# Mutations in a minibinder against a TlpA family reductase

The target was a TlpA family protein disulfide reductase from Rhodospirillales, or possibly one domain of it.

Target sequence: MIKKYLNIALAVFVLSGWGGLFKPDPVNIYAEPRALPQREMFRFAENGEAYKLNDFKDQFVIANFWSRYCSPCLRELDNLNNFSKKVADNGIKVVIISPASEWHSLEEQQKFLQKYGAPDLDFYVDKKGDLSADLGIFTSPNTVLINRHGKEIGRIRGSVEWDDDEVIEYIYKIKAQNNQ

The starting design was a 63-residue minibinder with an extended N-terminal loop and two helices.

Starting sequence: SKLFKYDVTVDEPQFAKLVALFIRKYEEAKAKGELGSDEFRIDHQRYLDAPEFQRIVKALRAQ

Backbone model:
């Protein structure tokens, strides 16, 4: 018991020693692409068809992790829906992922997304939060950027005005520079 | 205003799960002498890339 608390304190010290190096910018693009976890996500429900984030080869993937209990997530959903439709024919795939435990039926999910102006988004669930845990995600909205080779190239933390032309141009710039 | 808003909601149960998972991975890597491995460093960096995690860690240190 006491050693468990000492290990927690040690982990805190290790993480805190790096606190002065973290970036305050909501956008973080990596110097080198990173491998994605092999953890599955599921279409609509945890008994649905299984996918991995790196299954969408030849697409630049924008994977948005969200929760129905996350106010900034709800505020950006309609913007994200509009963005996904604008970019679909330009090699960008948008997927949204939320905890499986938040949903009890496909009808509930569809009605909820329609209510928030997002009926067109490709919806997946994260079983037990395991995919999010492998990615170190405990906040939302949290967006994972994935190149055409299935490698993680960066993250955007917090909500975004997705269907603003300046944002759309910025996303295309990131894709052009990181999708090779 | 800003097009990229740093407005996030913390999932506290998920955070507790991540802390427990990180401690277990740290102890396993330490026992194997693998704290310097690229695999452990990449996992560790993912937590450090989350400023909310650093804010929570800072609050825990102040206790």
């Amino acid at each position: 018991m006491i050693k468990k608390y000492l290990n927690i304190a040690l982990a805190v010290f290790v993480l805190s020693g790096w606190g002065g190096l973290f970036k305050p910018d909501p956008v973080n693009i990596y110097a080198e692409p990173r491998a994605l976890p092999q953890r599955e996500m599921f279409r609509f429900a945890e008994n649905g068809e299984a996918y991995k984030l790196n299954d969408f080869k030849d697409q630049f993937v924008i994977a948005n992790f969200w929760s129905r209990y996350c106010s900034p997530c709800l505020r950006e959903l309609d913007n994200l829906n509009n963005f996904s439709k604008k970019v679909a024919d330009n090699g960008i795939k948008v997927v949204i992922i939320s905890p499986a435990s938040e949903w009890h039926s496909l009808e509930e999910q569809q009605k909820f997304l329609q209510k928030y102006g997002a009926p067109d988004l490709d919806f997946y669930v994260d079983k037990k939060g395991d995919l999010s845990a492998d990615l170190g995600i405990f906040t939302s909205p949290n967006t994972v950027l994935i190149n055409r080779h299935g490698k993680e190239i960066g993250r955007i933390r917090g909500s975004v005005e997705w269907d603003d032309d300046e944002v759309i141009e910025y996303i295309y710039k990131i894709k052009a520079q990181n999708n090779q | 205003s800003k097009l990229f808003k740093y407005d996030v909601t913390v999932d506290e149960p998920q955070f507790a799960k991540l802390v427990a998972l990180f401690i277990r991975k740290y102890e396993e890597a330490k026992a194997k002498g693998e704290l310097g491995s690229d695999e452990f460093r990449i996992d560790h960096q993912r937590y450090l890339d989350a400023p909310e995690f650093q804010r929570i860690v800072k609050a825990l240190r102040a206790q």

The site included target residues K128–S140 and R155–E161, a hydrophobic patch around P26 and V167, and the vicinity of R34 and C70. All structures and binding outcomes described here were computed, not measured. Mutations refer to the binder, and each variant was built on and compared with the template, the best design up to that point.

## 1. R46Y

Binder R46, in helix 2, hydrogen-bonded to the target's A35 backbone, touched L135 and formed a salt bridge with E152, but lay near the like-charged R155. R46Y was predicted to help binding and was carried forward. The tyrosine rested against target R155, and binder Q45 gained a hydrogen bond to target R34. Relief of charge repulsion may have contributed in this setting.

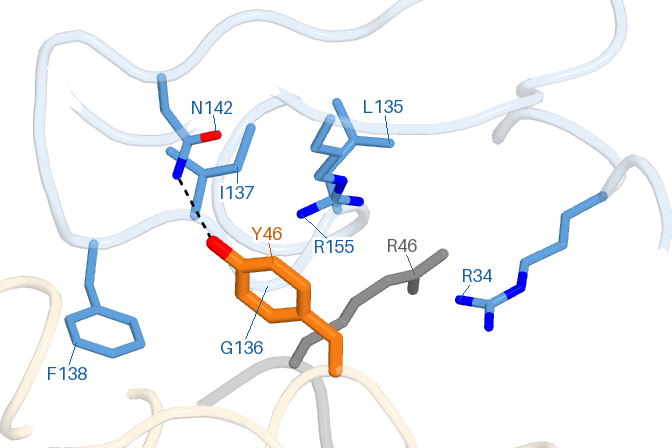
R46Y near target L135 and R155, with the old side chain gray, the new one orange and target residues blue. These views use one predicted model apiece and draw its polar contacts as dashes; the text follows the consensus of the predictions, so the two can differ.

## 2. Q63K

The binder's C-terminal Q63 had no lasting target contact. With Q63K, the binder was expected to bind about as before, and the template stood. The lysine only grazed target Y5, suggesting that this position contributed little.

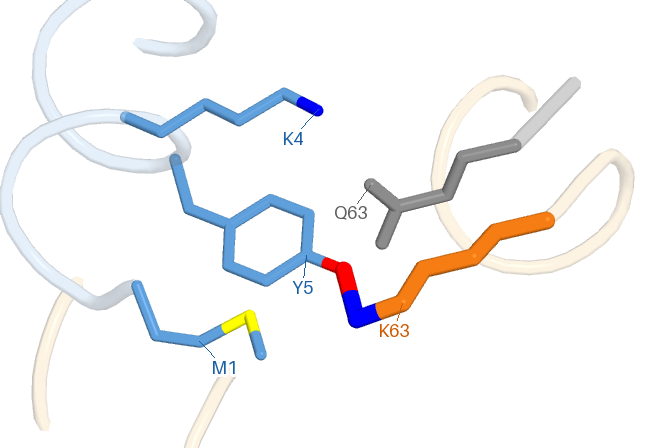
Q63K beside target M1, K4 and Y5.

## 3. Q54V

Binder Q54, in helix 2, also lacked a steady partner. Against the template, Q54V lost on predicted affinity and was dropped. Valine found no partner either, but the pose shifted and binder Y46 left target R155. Local contacts did not explain the loss, although valine's low helix propensity might have mattered.

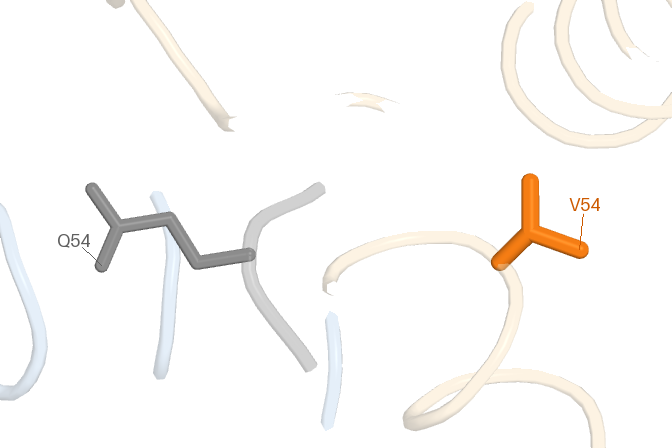
Q54V with the old binder overlaid on the new pose and no target residue near enough to draw.

## 4. E39K and A59E

Neither E39 nor A59, both in binder helix 2, engaged the target consistently. Together, E39K and A59E were predicted to aid binding, and both were retained. K39 remained unengaged, while E59 touched target I8. Binder D49 gained a salt bridge with target R34, although binder L3 lost its hold on target E161. The contacts singled out neither mutation as the cause.

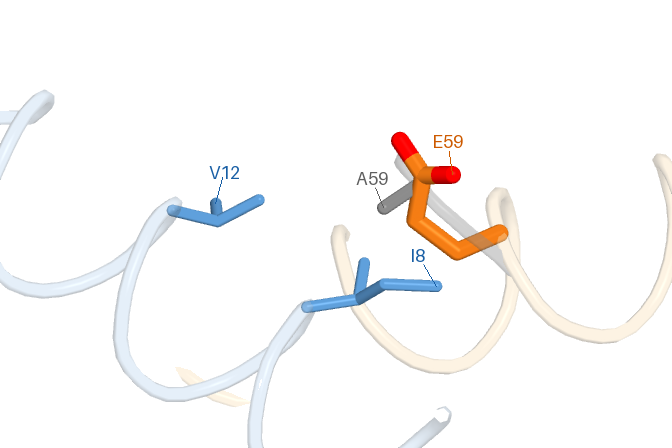
A59E beside target I8 and V12.

## 5. Q14M, P51L and F53Q

Binder Q14, in helix 1, hydrogen-bonded to the target's G129 backbone and touched F138. In helix 2, P51 touched target P24, and F53 met target F138. With Q14M, P51L and F53Q, the binder was expected to bind far more avidly, and this variant became the template.

In a shifted pose, M14 lay across target G129, S132, A133 and F138. Q53 contacted target F138 and T139 and hydrogen-bonded to R157, whereas L51 had no steady partner. Broader nonpolar packing, the new hydrogen bond and removal of a helical proline were all plausible contributors, but none was isolated.

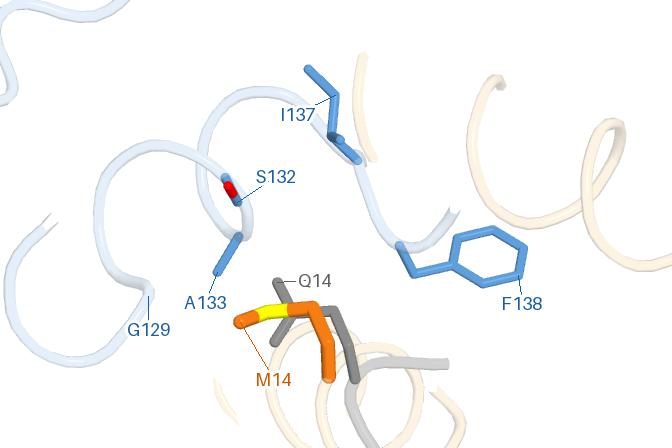
Q14M among target G129, S132, A133, I137 and F138.

## 6. Y6R and Y46R

Binder Y6, in the N-terminal loop, lay along target P24–P26 and R157. Binder Y46 by now touched target P37, L135 and R155 and hydrogen-bonded to E152 and the A35 backbone. The Y6R/Y46R variant roughly tied with the template on predicted affinity and was not adopted.

R6 hydrogen-bonded to the target's P24 backbone and still touched P26. R46 kept the bond to target A35 and paired with E152, again close to R155. The mutations may have offset each other, or tyrosine's earlier advantage may have depended on context.

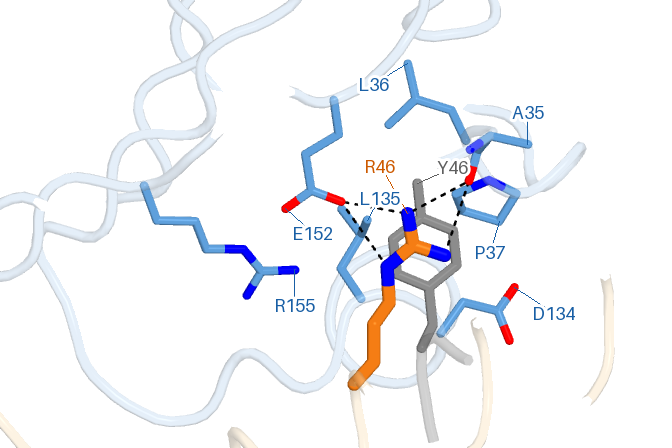
Y46R near target A35, L135, E152 and R155.

## 7. F15L and Y46F

Binder F15, in helix 1, leaned on target F138, while binder Y46 bridged target A35 and E152. Combining F15L and Y46F was predicted to hurt binding severely, and both were discarded. L15 still reached target F138, but the pose moved and F46 touched only target G136. Unlike tyrosine and arginine, phenylalanine has no side-chain hydrogen-bond donor, which may have mattered, though F15L could have shared the blame.

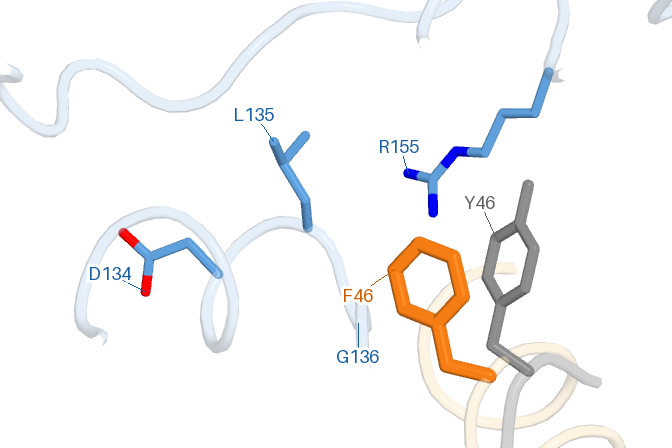
Y46F near target D134–G136 and R155, with the old binder overlaid on the new pose.

## 8. V8A

Binder V8, in the N-terminal loop, nestled against target T139, S140 and R157. With V8A, the binder was expected to bind far less avidly, so valine stayed. Alanine merely brushed these residues, and binder Q53 lost contact with target T139. Removing valine's methyl groups probably left this recess underfilled.

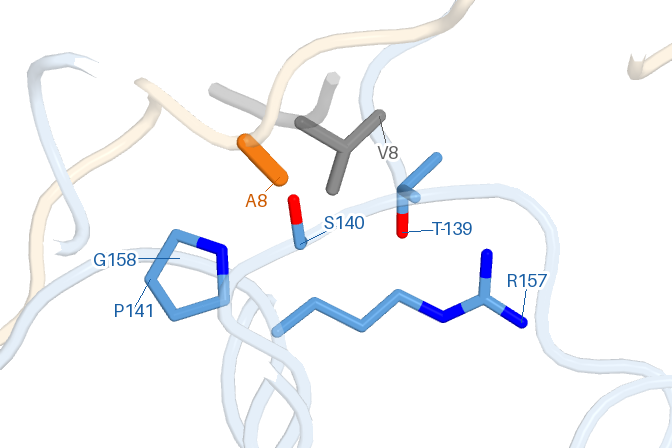
V8A among target T139–P141, R157 and G158.

## 9. E59D

Binder E59, late in helix 2, now touched target F22. E59D came out about level with the template in predicted affinity and was not kept. Aspartate preserved both the charge and the contact, so side-chain length seemed unimportant here.

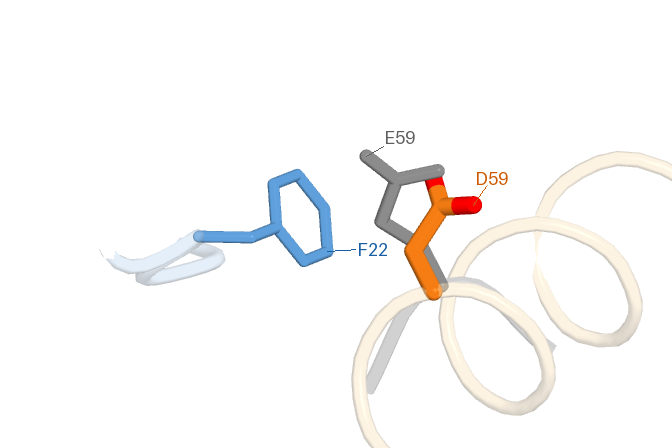
E59D beside target F22.

## 10. F4V, Q54N and R55E

Binder F4, in the N-terminal loop, sat among target P26, V27, I156, V160, V167 and Y170. In helix 2, Q54 now touched target F138, and R55 skimmed target F22. Together, F4V, Q54N and R55E were predicted to impair binding greatly and were rejected. The complex could not be modelled reliably, so no new contacts could be assigned. Valine may have been too short for the hydrophobic patch, but the helix mutations could also have contributed.

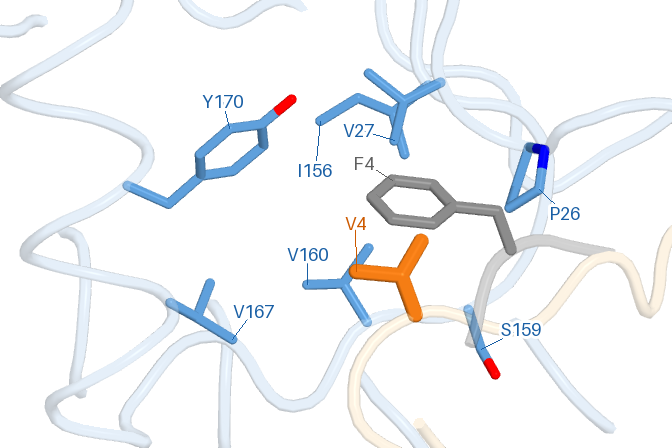
F4V near target P26, V27, I156, V160, V167 and Y170.

## 11. A50L

Binder A50, in helix 2, sat against target G136 and F138. With A50L, the binder was expected to bind much more weakly, and alanine was retained. Leucine touched only target F138, while binder M14 lost target S132 and binder K17 lost its bond to the target's K128 backbone. The bulkier side chain probably crowded a close-fitting spot and disturbed helix 1.

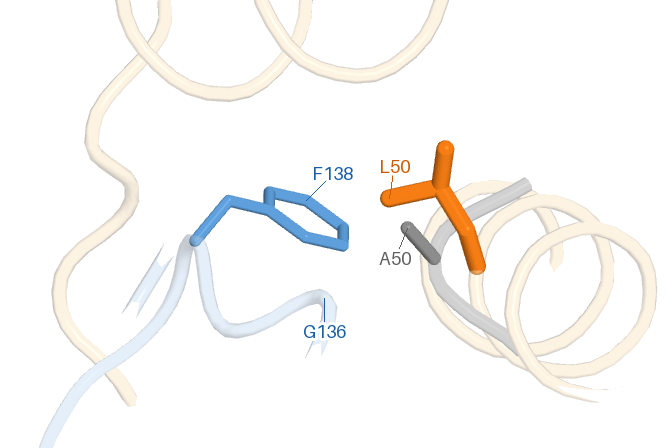
A50L against target G136 and F138.

## 12. T9V

Binder T9, in the N-terminal loop, touched target C70 and formed a main-chain hydrogen bond with S140. T9V essentially matched the template in predicted affinity and was not adopted. The similarly shaped valine kept these interactions and also reached target P72, suggesting that the hydroxyl was dispensable.

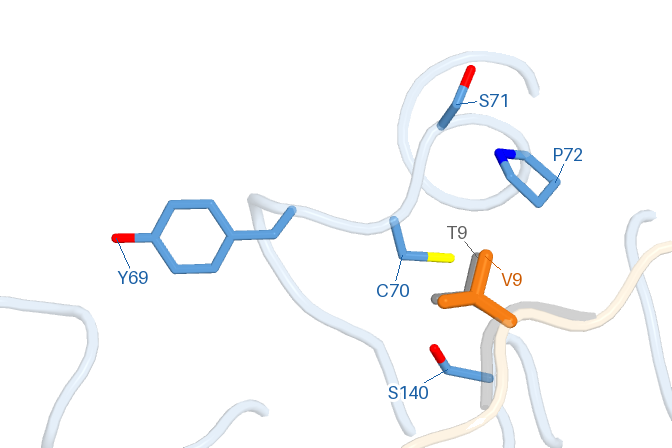
T9V near target C70, P72 and S140.

## 13. F15M and L60F

Binder F15 contacted target F138, and L60, late in helix 2, covered target F22 and P24. F15M with L60F made little predicted difference to binding, leaving the template unchanged. Both replacements kept the same partners, consistent with some tolerance for other large hydrophobic residues.

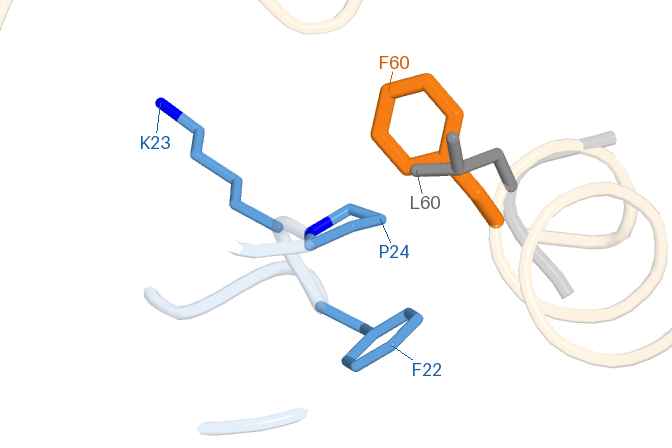
L60F beside target F22, K23 and P24.

## 14. F4M and R55Q

Binder F4 occupied the target's hydrophobic patch, while binder R55 scarcely reached target F22. With F4M and R55Q, the binder was expected to bind much as before, and neither was kept. M4 retained target P26, V160 and Y170, and Q55 had no steady contact. A long, flexible nonpolar side chain apparently sufficed in place of the ring.

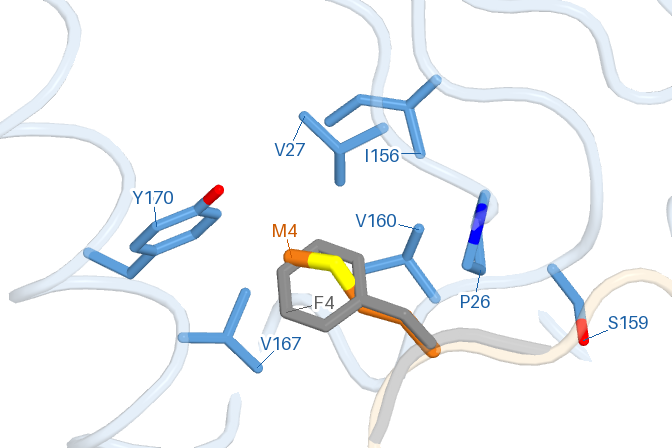
F4M near target P26, V160 and Y170.

## 15. D11V, K17N and A50L

Binder D11, in the N-terminal loop, formed a main-chain hydrogen bond with target F138. K17, in helix 1, bonded to the target's K128 backbone and formed a salt bridge with D130, while binder A50 abutted target G136 and F138. The D11V/K17N/A50L variant fell far behind the template in predicted affinity and was dropped.

The pose shifted. V11 and N17 kept their bonds to the target backbone, but the salt bridge disappeared and L50 again lacked contact with target G136. A50L alone had been heavily penalized, so the other mutations could not be judged.

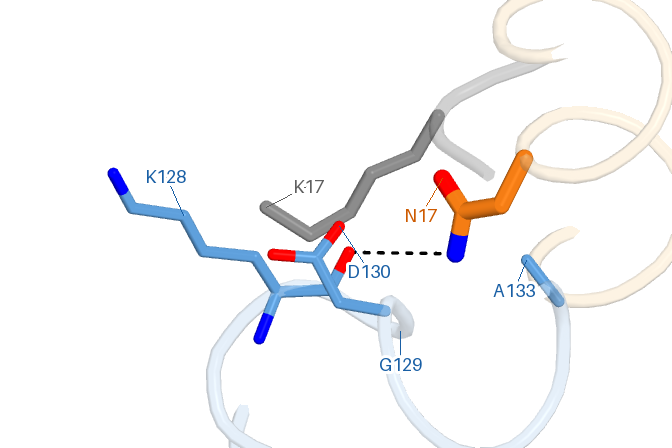
K17N near target K128–D130 and A133.

## The final design and what the target favored

Variant 5 was the best overall, carrying Q14M, E39K, R46Y, P51L, F53Q and A59E. Its interface was modelled confidently, and its predicted binding far exceeded that of the starting design.

Final sequence: SKLFKYDVTVDEPMFAKLVALFIRKYEEAKAKGELGSDKFRIDHQYYLDALEQQRIVKELRAQ

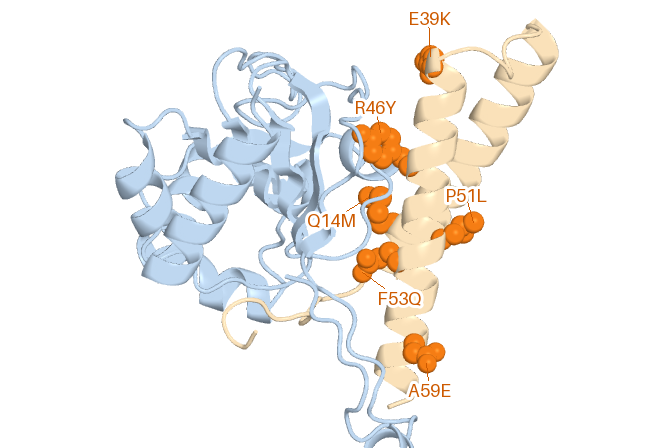
The final complex, with the target pale blue, the binder pale orange and side chains differing from the start as orange spheres.

The predictions favored an extended binder loop making main-chain hydrogen bonds to target E161, S159, S140 and F138. Within it, position 4 suited a large hydrophobic residue, phenylalanine or methionine, and position 8 needed valine's bulk. Position 9 accepted threonine or valine.

Around target F138, the models favored a small residue at binder position 50 and a large nonpolar one at 15, with M14 and Q53 as part of the best combination. Beside target E152, position 46 suited tyrosine, with arginine tolerated alongside Y6R. Binder positions 59, 60 and 63 appeared more permissive.

The clearest changes to avoid were shrinking binder V8, enlarging A50 and placing valine at 54. F4V and Y46F remained suspect, but each was tested only alongside other mutations.